Designing an antibody Fv against a DUF2325 protein

The target is a DUF2325 domain-containing protein from Desulfovibrio: MSITLIGGIDRLKQDYIKTAKKRGVELKCILHDTPDFKARIGSPDAVVIFTKQISHEARRKALEHAKSQNIQVHMLHSCSVSSLWKCIQGR

The starting Fv, numbered sequentially along each chain: VH: EVKLLESGPGLVQPSQTLSLTCTVSGFSLTLYEVSWVRQPPGKGLEWIAAIDFDGEKEYNSALKSRLSINRDTSKSQVFLKMNSLQTEDTAIYFCTRQELEGGLEYWGPGTMVTVSS VL: DIQMTQSPPSLSASLGDKVTITCQASQDIILLLAWYQQKPGKAPRQLIRYADRLELGTPSRFSGSGSGRDFSFSISNVASEDIASYYCLQGDDGLTFGAGTKLEIK

Backbone model:
């Protein structure tokens, strides 16, 4: 299973990755909007967006890309490592 | 089982400070954001304040100057204080848990606060 | 701060009717809109998240739609158990409820 995580807190990035590894999930983290944003999202099995830690423009781009590729989207309110873990666990 | 329970003074006088406690069980405050929402009798819902998993606080901007939200994670309690009460602050006060994907699914039964001379 | 304009403030319907409630946000909230039902004397219950995604246990006669700033909530085949107040909630920046819509059955 592969997940592209969008947003989140920079200092927690390695903890996000460690949490996903423990669950056998391939995680790609995109913390900032960039010119190649859509290409970096790719075609994962799901996209997870931390809505409090990403710009409106980046969120729109991610939702548009996921819709065009028929990719499942989860919009998480909280940026905690635990919220990511519960999202992965409950998939 | 997720539970939230509000407690407070019931009747208070204008200009006094309201102190409310939300006691939670079935989940940890270090994992979930808790919000306070009020509802004046016969009127709509108004969000007041929230405290997130890491202690970050958020307030309704119209009320912010009078509000303070805090918590004690070891006691599973969230506290709300509101200064300078007026009769317009009469309402049922609810605490509620913000779900991970957003939304307010779990609510306490509410506690009525009446501000009257 | 995001303002939510909900209309109408009240509705009167017959059993089996279809009713529609609208909410307009003061700015684009990018699908972070939920709909709540509150029966008299009870705490609110979330029915819909992300504008159109029904919560588990929400009857299929409830629906939501919309994007950007403009959102709609509908009840098809209104039943007596639907007597309640209904609220939209934006979750994009803080939380803001609409003013609410009271639904009465004739």
């Amino acid at each position: 299973m592969s997940i592209t995580l969008i947003g989140g807190i920079d200092r927690l990035k390695q903890d996000y990755i460690k949490t996903a590894k423990k669950r056998g999930v391939e995680l790609k983290c995109i913390l900032h909007d960039t010119p190649d944003f859509k290409a970096r999202i790719g075609s994962p099995d799901a996209v997870v967006i931390f809505t409090k830690q990403i710009s409106h423009e980046a969120r729109r781009k991610a939702l548009e890309h996921a819709k065009s590729q028929n990719i499942q989207v989860h919009m998480l309110h909280s940026c905690s490592v635990s919220s990511l873990w519960k999202c992965i666990q409950g998939r | 089982e997720v539970k939230l329970l509000e407690s407070g003074p019931g009747l208070v006088q204008p200009s006094q400070t309201l102190s409310l406690t939300c006691t939670v069980s079935g989940f940890s405050l270090t994992l979930y954001e808790v919000s306070w929402v009020r509802q004046p009798p016969g009127k709509g819902l108004e969000w007041i304040a929230a405290i997130d998993f890491d202690g970050e606080k958020e307030y309704n901007s119209a009320l912010k100057s009078r509000l303070s939200i805090n918590r004690d994670t070891s006691k599973s309690q969230v506290f709300l204080k509101m200064n300078s009460l007026q009769t317009e602050d009469t309402a049922i006060y609810f605490c509620t848990r913000q779900e991970l994907e957003g939304g307010l699914e779990y609510w306490g039964p509410g506690t009525m606060v009446t501000v009257s001379s | 701060d995001i303002q939510m304009t909900q209309s109408p403030p009240s509705l009167s319907a017959s059993l089996g009717d279809k009713v529609t409630i609208t909410c307009q946000a003061s700015q684009d909230i990018i699908l972070l809109l939920a709909w709540y039902q509150q029966k008299p004397g009870k705490a609110p219950r979330q029915l819909i998240r992300y504008a159109d995604r029904l919560e588990l246990g929400t009857p299929s006669r409830f629906s939501g739609s919309g994007s950007g700033r403009d959102f709609s909530f509908s009840i098809s085949n209104v039943a007596s158990e639907d007597i309640a107040s209904y609220y939209c909630l934006q979750g994009d920046d803080g939380l803001t409820f609409g003013a609410g819509t009271k639904l009465e059955i004739k």

Every structure and binding effect described here is predicted by computation rather than measured.

1. What does heavy-chain F53I+G102M do, given that Phe53 rests on target Ser78 and Gly102 has no stable contact? The mutant is predicted to bind better and becomes the baseline. Ile53 packs against target Lys86 and forms a backbone hydrogen bond with it, while Met102 grazes target Met75. Heavy-chain Leu31 and Glu101 gain contacts, and light-chain Tyr50 loses its packing on Met75. The interface seems to resettle, but neither replacement can be credited alone.

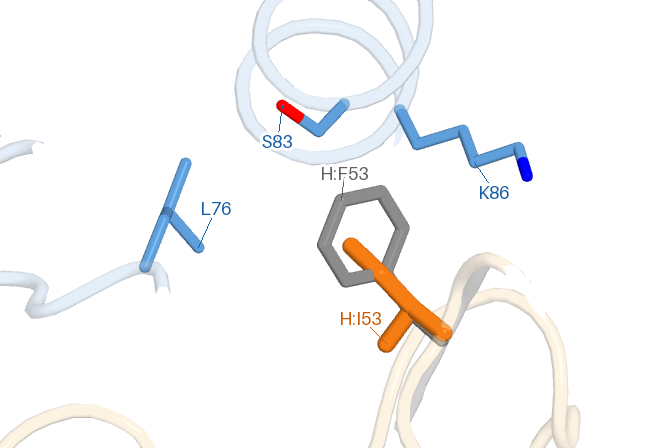
Heavy-chain F53I is shown with the old side chain gray, the new one orange, and target Leu76, Ser83 and Lys86 blue. Each close-up shows one of several predicted models, with close polar atoms joined by dashes; only those that persist from model to model count as bonds in the text.

2. Light-chain Asp52 forms a salt bridge with target Lys67, so how does D52Q fare? The predicted loss is large, and no reliable pose emerges. Neutral glutamine cannot form the charge pair, which probably helps hold this loop against the target helix.

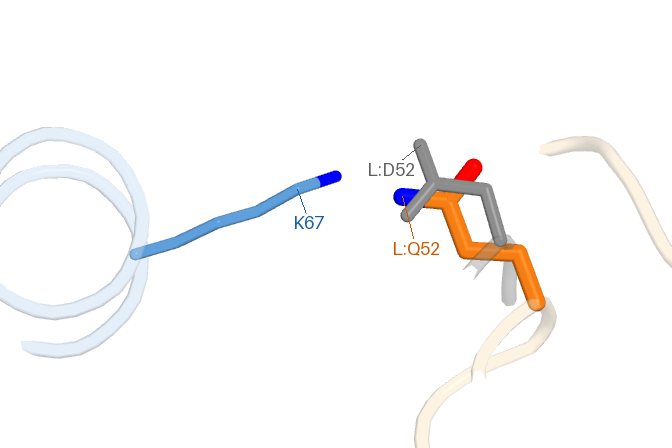
Light-chain D52Q is shown beside target Lys67.

3. Heavy-chain Leu100 packs against target His74 and hydrogen-bonds to Met75, backbone to backbone, while light-chain Tyr50 brushes target Lys67 and Val73. What follows from L100P+Y50N? The modelled interface deteriorates sharply, leaving the Fv's placement uncertain. Proline restricts the backbone and asparagine removes an aromatic ring, so either could be responsible.

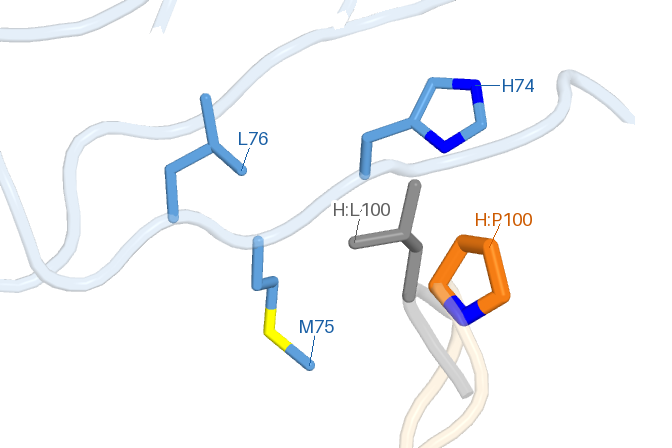
Heavy-chain L100P appears with target His74, Met75 and Leu76.

4. What happens with light-chain L31T, where the leucine only grazes target Lys67? Binding is predicted to weaken greatly, with no dependable pose. So faint a contact does not explain the result, though β-branched threonine might reshape CDR-L1.

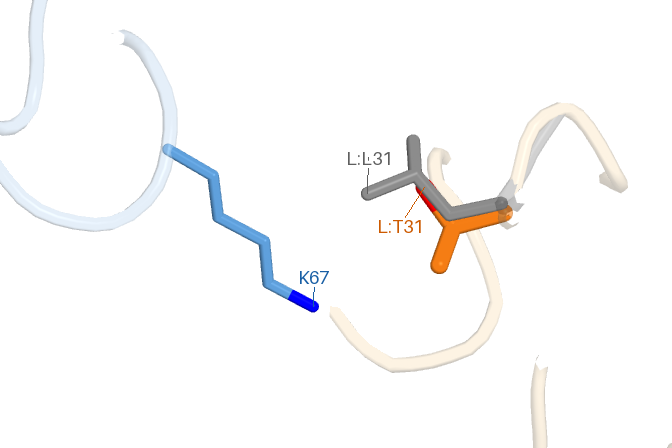
Light-chain L31T is drawn near target Lys67.

5. Light-chain Tyr50 brushes target Lys67 and Val73, while light-chain Asp92 hydrogen-bonds to target His56 and Arg59 and pairs with the arginine's charge. How does Y50Q+D92T compare? It is far inferior by the score and cannot be placed reliably. Losing the salt bridge is a plausible cause, although the aromatic ring goes too.

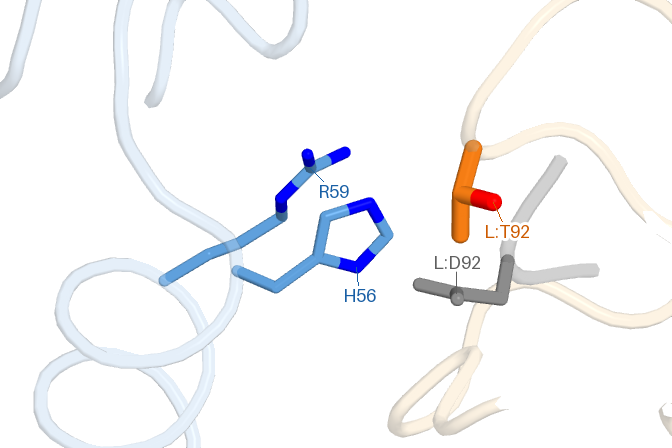
Light-chain D92T is shown with target His56 and Arg59.

6. What about heavy-chain E56D+L100P, where Glu56 has no lasting contact and Leu100 engages target His74 and Met75? Predicted binding is essentially unchanged, and the baseline stays. Asp56 remains free, Pro100 keeps both contacts, and light-chain Tyr50 gains a backbone hydrogen bond with target Lys67. Proline has no amide hydrogen, so it presumably bonds through its carbonyl. Its tolerance here casts suspicion on Y50N in mutant 3.

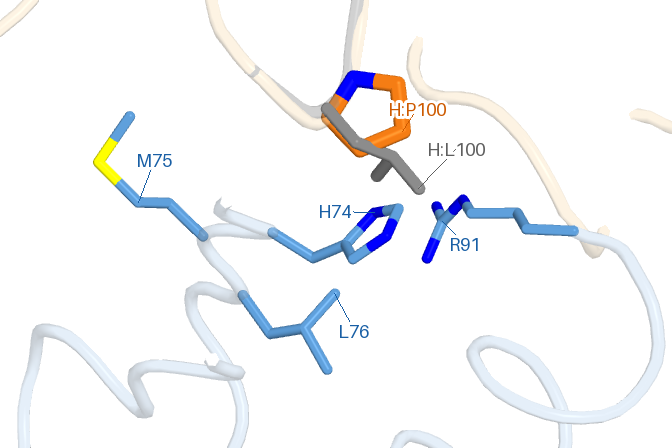
Heavy-chain L100P is drawn among target His74, Met75, Leu76 and Arg91.

7. Heavy-chain Glu33 hydrogen-bonds to target His77, so what does E33M bring? It brings a predicted gain and is carried forward. Met33 only brushes His77, but heavy-chain Leu100 now also packs against target Leu76 and Arg91, and heavy-chain Leu31 gains a backbone hydrogen bond with that arginine. Heavy-chain Glu101 loosens from target Gln72 and Val73. Methionine may be easier to bury than a carboxylate, letting neighbouring loops settle closer.

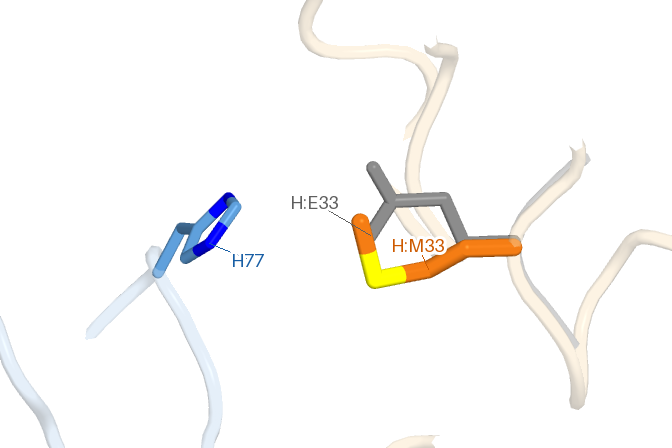
Heavy-chain E33M appears beside target His77.

8. Heavy-chain Leu100 lies against target His74, Leu76 and Arg91, and light-chain Ile30 against target His56, Arg59, Arg60 and Leu63. How does L100S+I30P fare? It is predicted to bind far worse, without a trustworthy pose. Both replacements shrink well-packed hydrophobic side chains, a likely cost that cannot be apportioned between them.

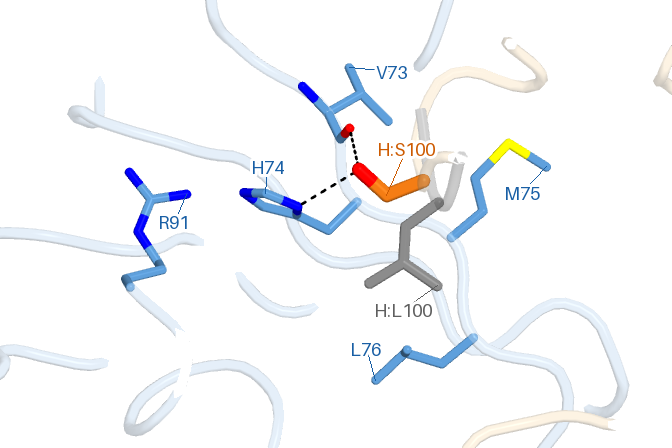
Heavy-chain L100S is shown with target His74, Met75, Leu76 and Arg91.

9. What does heavy-chain L100I do to that leucine's packing and its backbone bond with target Met75? The modelled interface deteriorates. Ile100 keeps target His74 and Arg91 but loses Leu76 and the Met75 bond, while heavy-chain Glu58 and Glu101 gain contacts. Branching nearer the backbone probably fits the target strand less well.

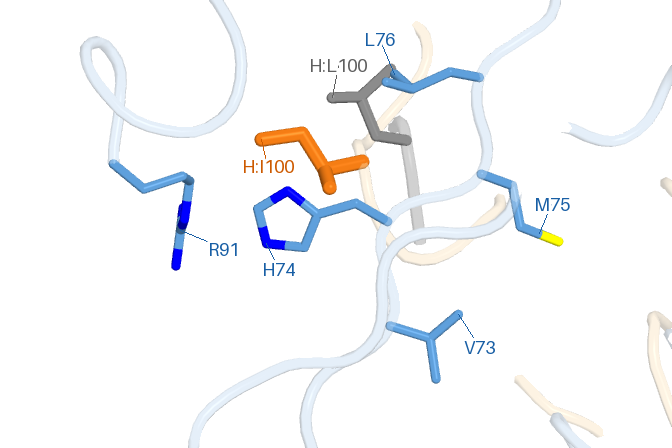
Heavy-chain L100I is drawn with target Val73 through Leu76 and Arg91.

10. Heavy-chain Leu31 rests on target Lys86 and Gly90 and bonds to Arg91, while heavy-chain Glu101 skims target Gln72, Val73 and Met75. What comes of L31R+E101R? The result is a large predicted loss. Arg31 keeps the other contacts but loses Lys86, Arg101 leans on Met75, and heavy-chain Leu100 leaves Arg91. Although heavy-chain Glu56 gains a salt bridge with target Lys52, added positive charge probably suits this basic surface poorly.

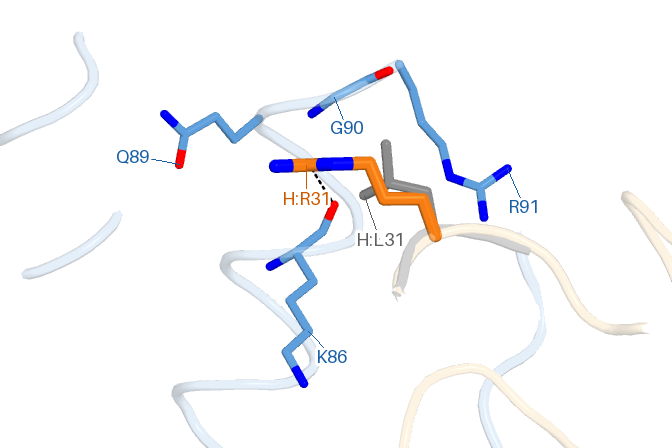
Heavy-chain L31R appears with target Lys86, Gln89, Gly90 and Arg91.

11. Light-chain Tyr50 now has a backbone hydrogen bond with target Lys67, so how does Y50F compare? The two are about level by the score, and tyrosine stays. Phe50 keeps the bond, and heavy-chain Glu101 gains packing against target Val73. The hydroxyl appears dispensable.

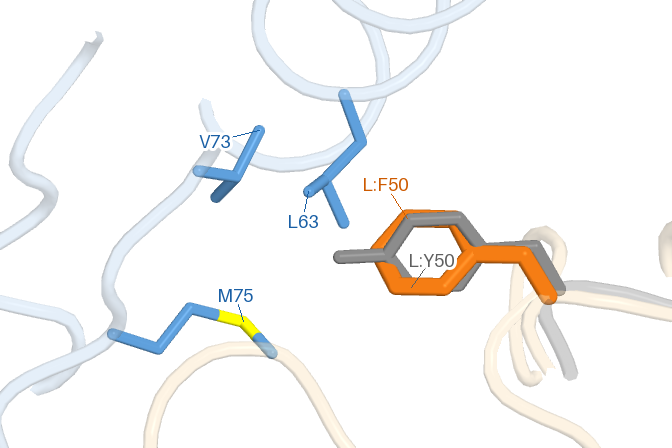
Light-chain Y50F is shown near target Leu63, Val73 and Met75.

12. Light-chain Asp28 touches target His56 and pairs with Arg60, while light-chain Leu32 sits against target Leu63 and Met75. What does D28N+L32W do? It is predicted to weaken binding severely, and the pose becomes uncertain. Asparagine gives up the charge, and tryptophan may crowd the hydrophobic patch, but neither effect is isolated.

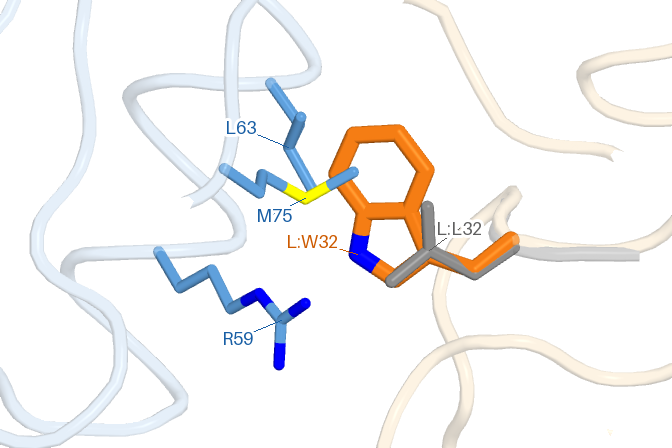
Light-chain L32W is drawn with target Arg59, Leu63 and Met75.

13. How does heavy-chain E58Q+E101D fare, when Glu58 grazes target His77 and Glu101 skims target Gln72, Val73 and Met75? The modelled interface improves, making this the baseline. Gln58 packs against His77 and hydrogen-bonds to it, while Asp101 lightly touches Val73 and Met75. An amide can both donate and accept hydrogen bonds, which may suit histidine, though the shorter acid could also contribute.

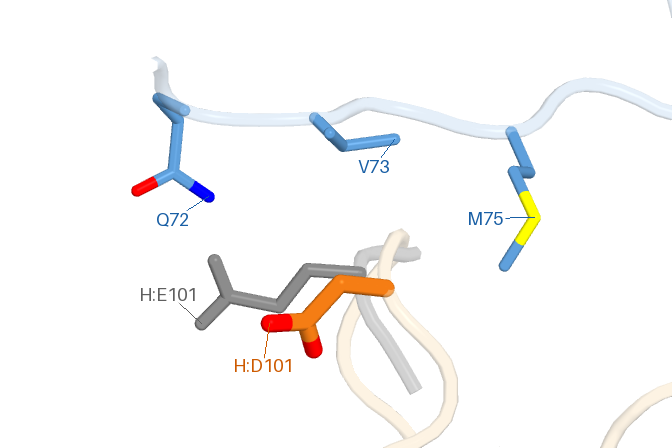
Heavy-chain E101D appears with target Gln72, Val73 and Met75.

14. Heavy-chain Asp52 brushes target His77, and light-chain Asp52 pairs with target Lys67. What follows from heavy-chain D52N + light-chain D52Q? The mutant is far inferior by the score, with no reliable pose. The light-chain replacement did this alone in mutant 2, so the heavy-chain effect remains unknown.

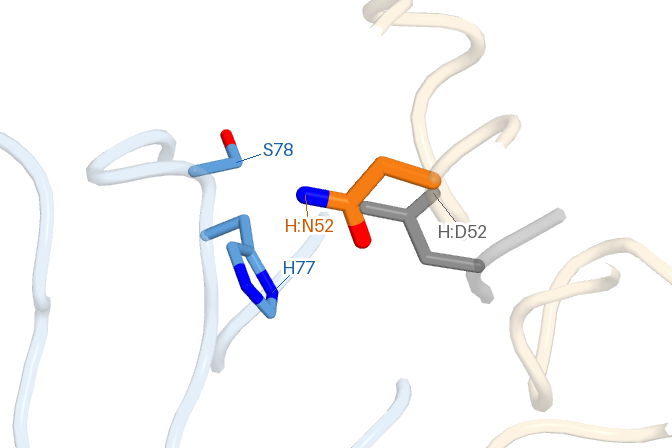
Heavy-chain D52N is shown beside target His77 and Ser78.

15. What does heavy-chain E56D+L100P do on this baseline, where Glu56 grazes target Ser78 and Leu100 engages target His74, Met75, Leu76 and Arg91? It is predicted to bind much worse. Asp56 brushes target His77, Pro100 retains only His74 and the Met75 bond, and light-chain Leu31 loses target Leu63. The same pair was neutral in mutant 6, probably because leucine then had less packing to lose.

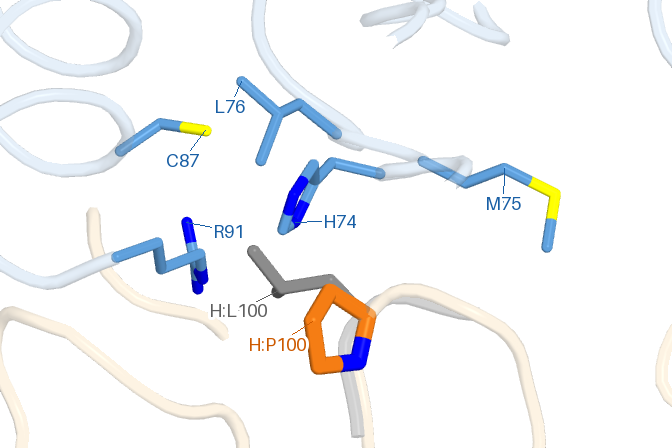
Heavy-chain L100P is drawn with target His74, Met75, Leu76, Cys87 and Arg91.

16. With heavy-chain Leu100 making those same contacts and light-chain Tyr50 packed and bonded to target Lys67, how does L100I+Y50I compare? The predicted loss is large. Ile50 preserves the tyrosine's contacts, but Ile100 holds only target His74. Heavy-chain Asp54 loses target Ser83, while heavy-chain Glu56 pairs with target Lys52 and heavy-chain Arg71 moves away from target Lys86. Mutant 9 suggests that Ile100 explains at least part of the decline.

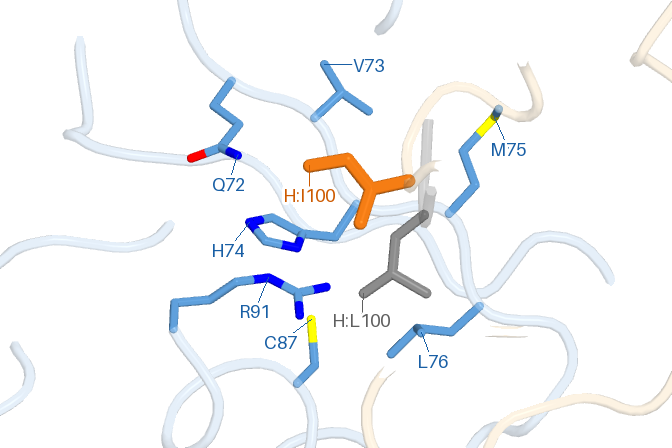
Heavy-chain L100I appears with target Gln72 through Leu76, Cys87 and Arg91.

The best design is mutant 13, which carries heavy-chain E33M+F53I+E58Q+E101D+G102M and is predicted to bind far better than the start: VH: EVKLLESGPGLVQPSQTLSLTCTVSGFSLTLYMVSWVRQPPGKGLEWIAAIDIDGEKQYNSALKSRLSINRDTSKSQVFLKMNSLQTEDTAIYFCTRQELDMGLEYWGPGTMVTVSS VL: DIQMTQSPPSLSASLGDKVTITCQASQDIILLLAWYQQKPGKAPRQLIRYADRLELGTPSRFSGSGSGRDFSFSISNVASEDIASYYCLQGDDGLTFGAGTKLEIK

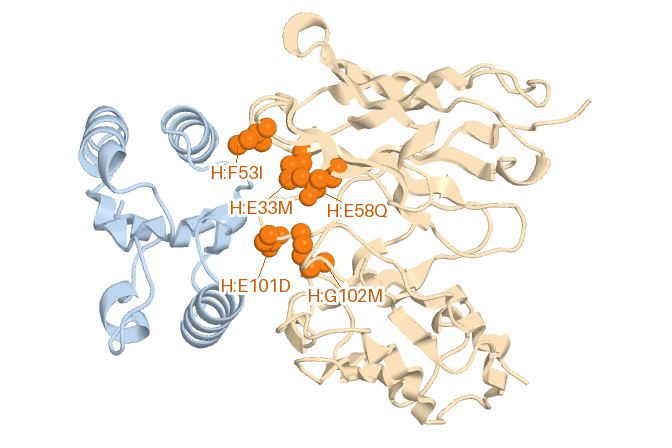
The final complex shows the target in pale blue and the Fv in pale orange, with side chains that differ from the start as orange spheres.

On the heavy chain, the predictions favor leucine at 100, bonded to the backbone of target Met75 and packed against His74, Leu76 and Arg91. They favor neutral Met33 and Gln58 beside target His77, and Leu31, Ile53 and acidic Asp54 around target Lys86. Ile53 and Gln58 were tested only within pairs, however, and Asp54 was never varied.

On the light chain, they favor keeping aliphatic Ile30, Leu31 and Leu32 around target Leu63, acids at 52 and 92 facing target Lys67 and Arg59, and probably an aromatic ring at 50. They argue against neutralizing those acids, disturbing the hydrophobic stretch of CDR-L1, placing arginines at heavy-chain 31 and 101 together, or replacing heavy-chain Leu100 once it is fully packed.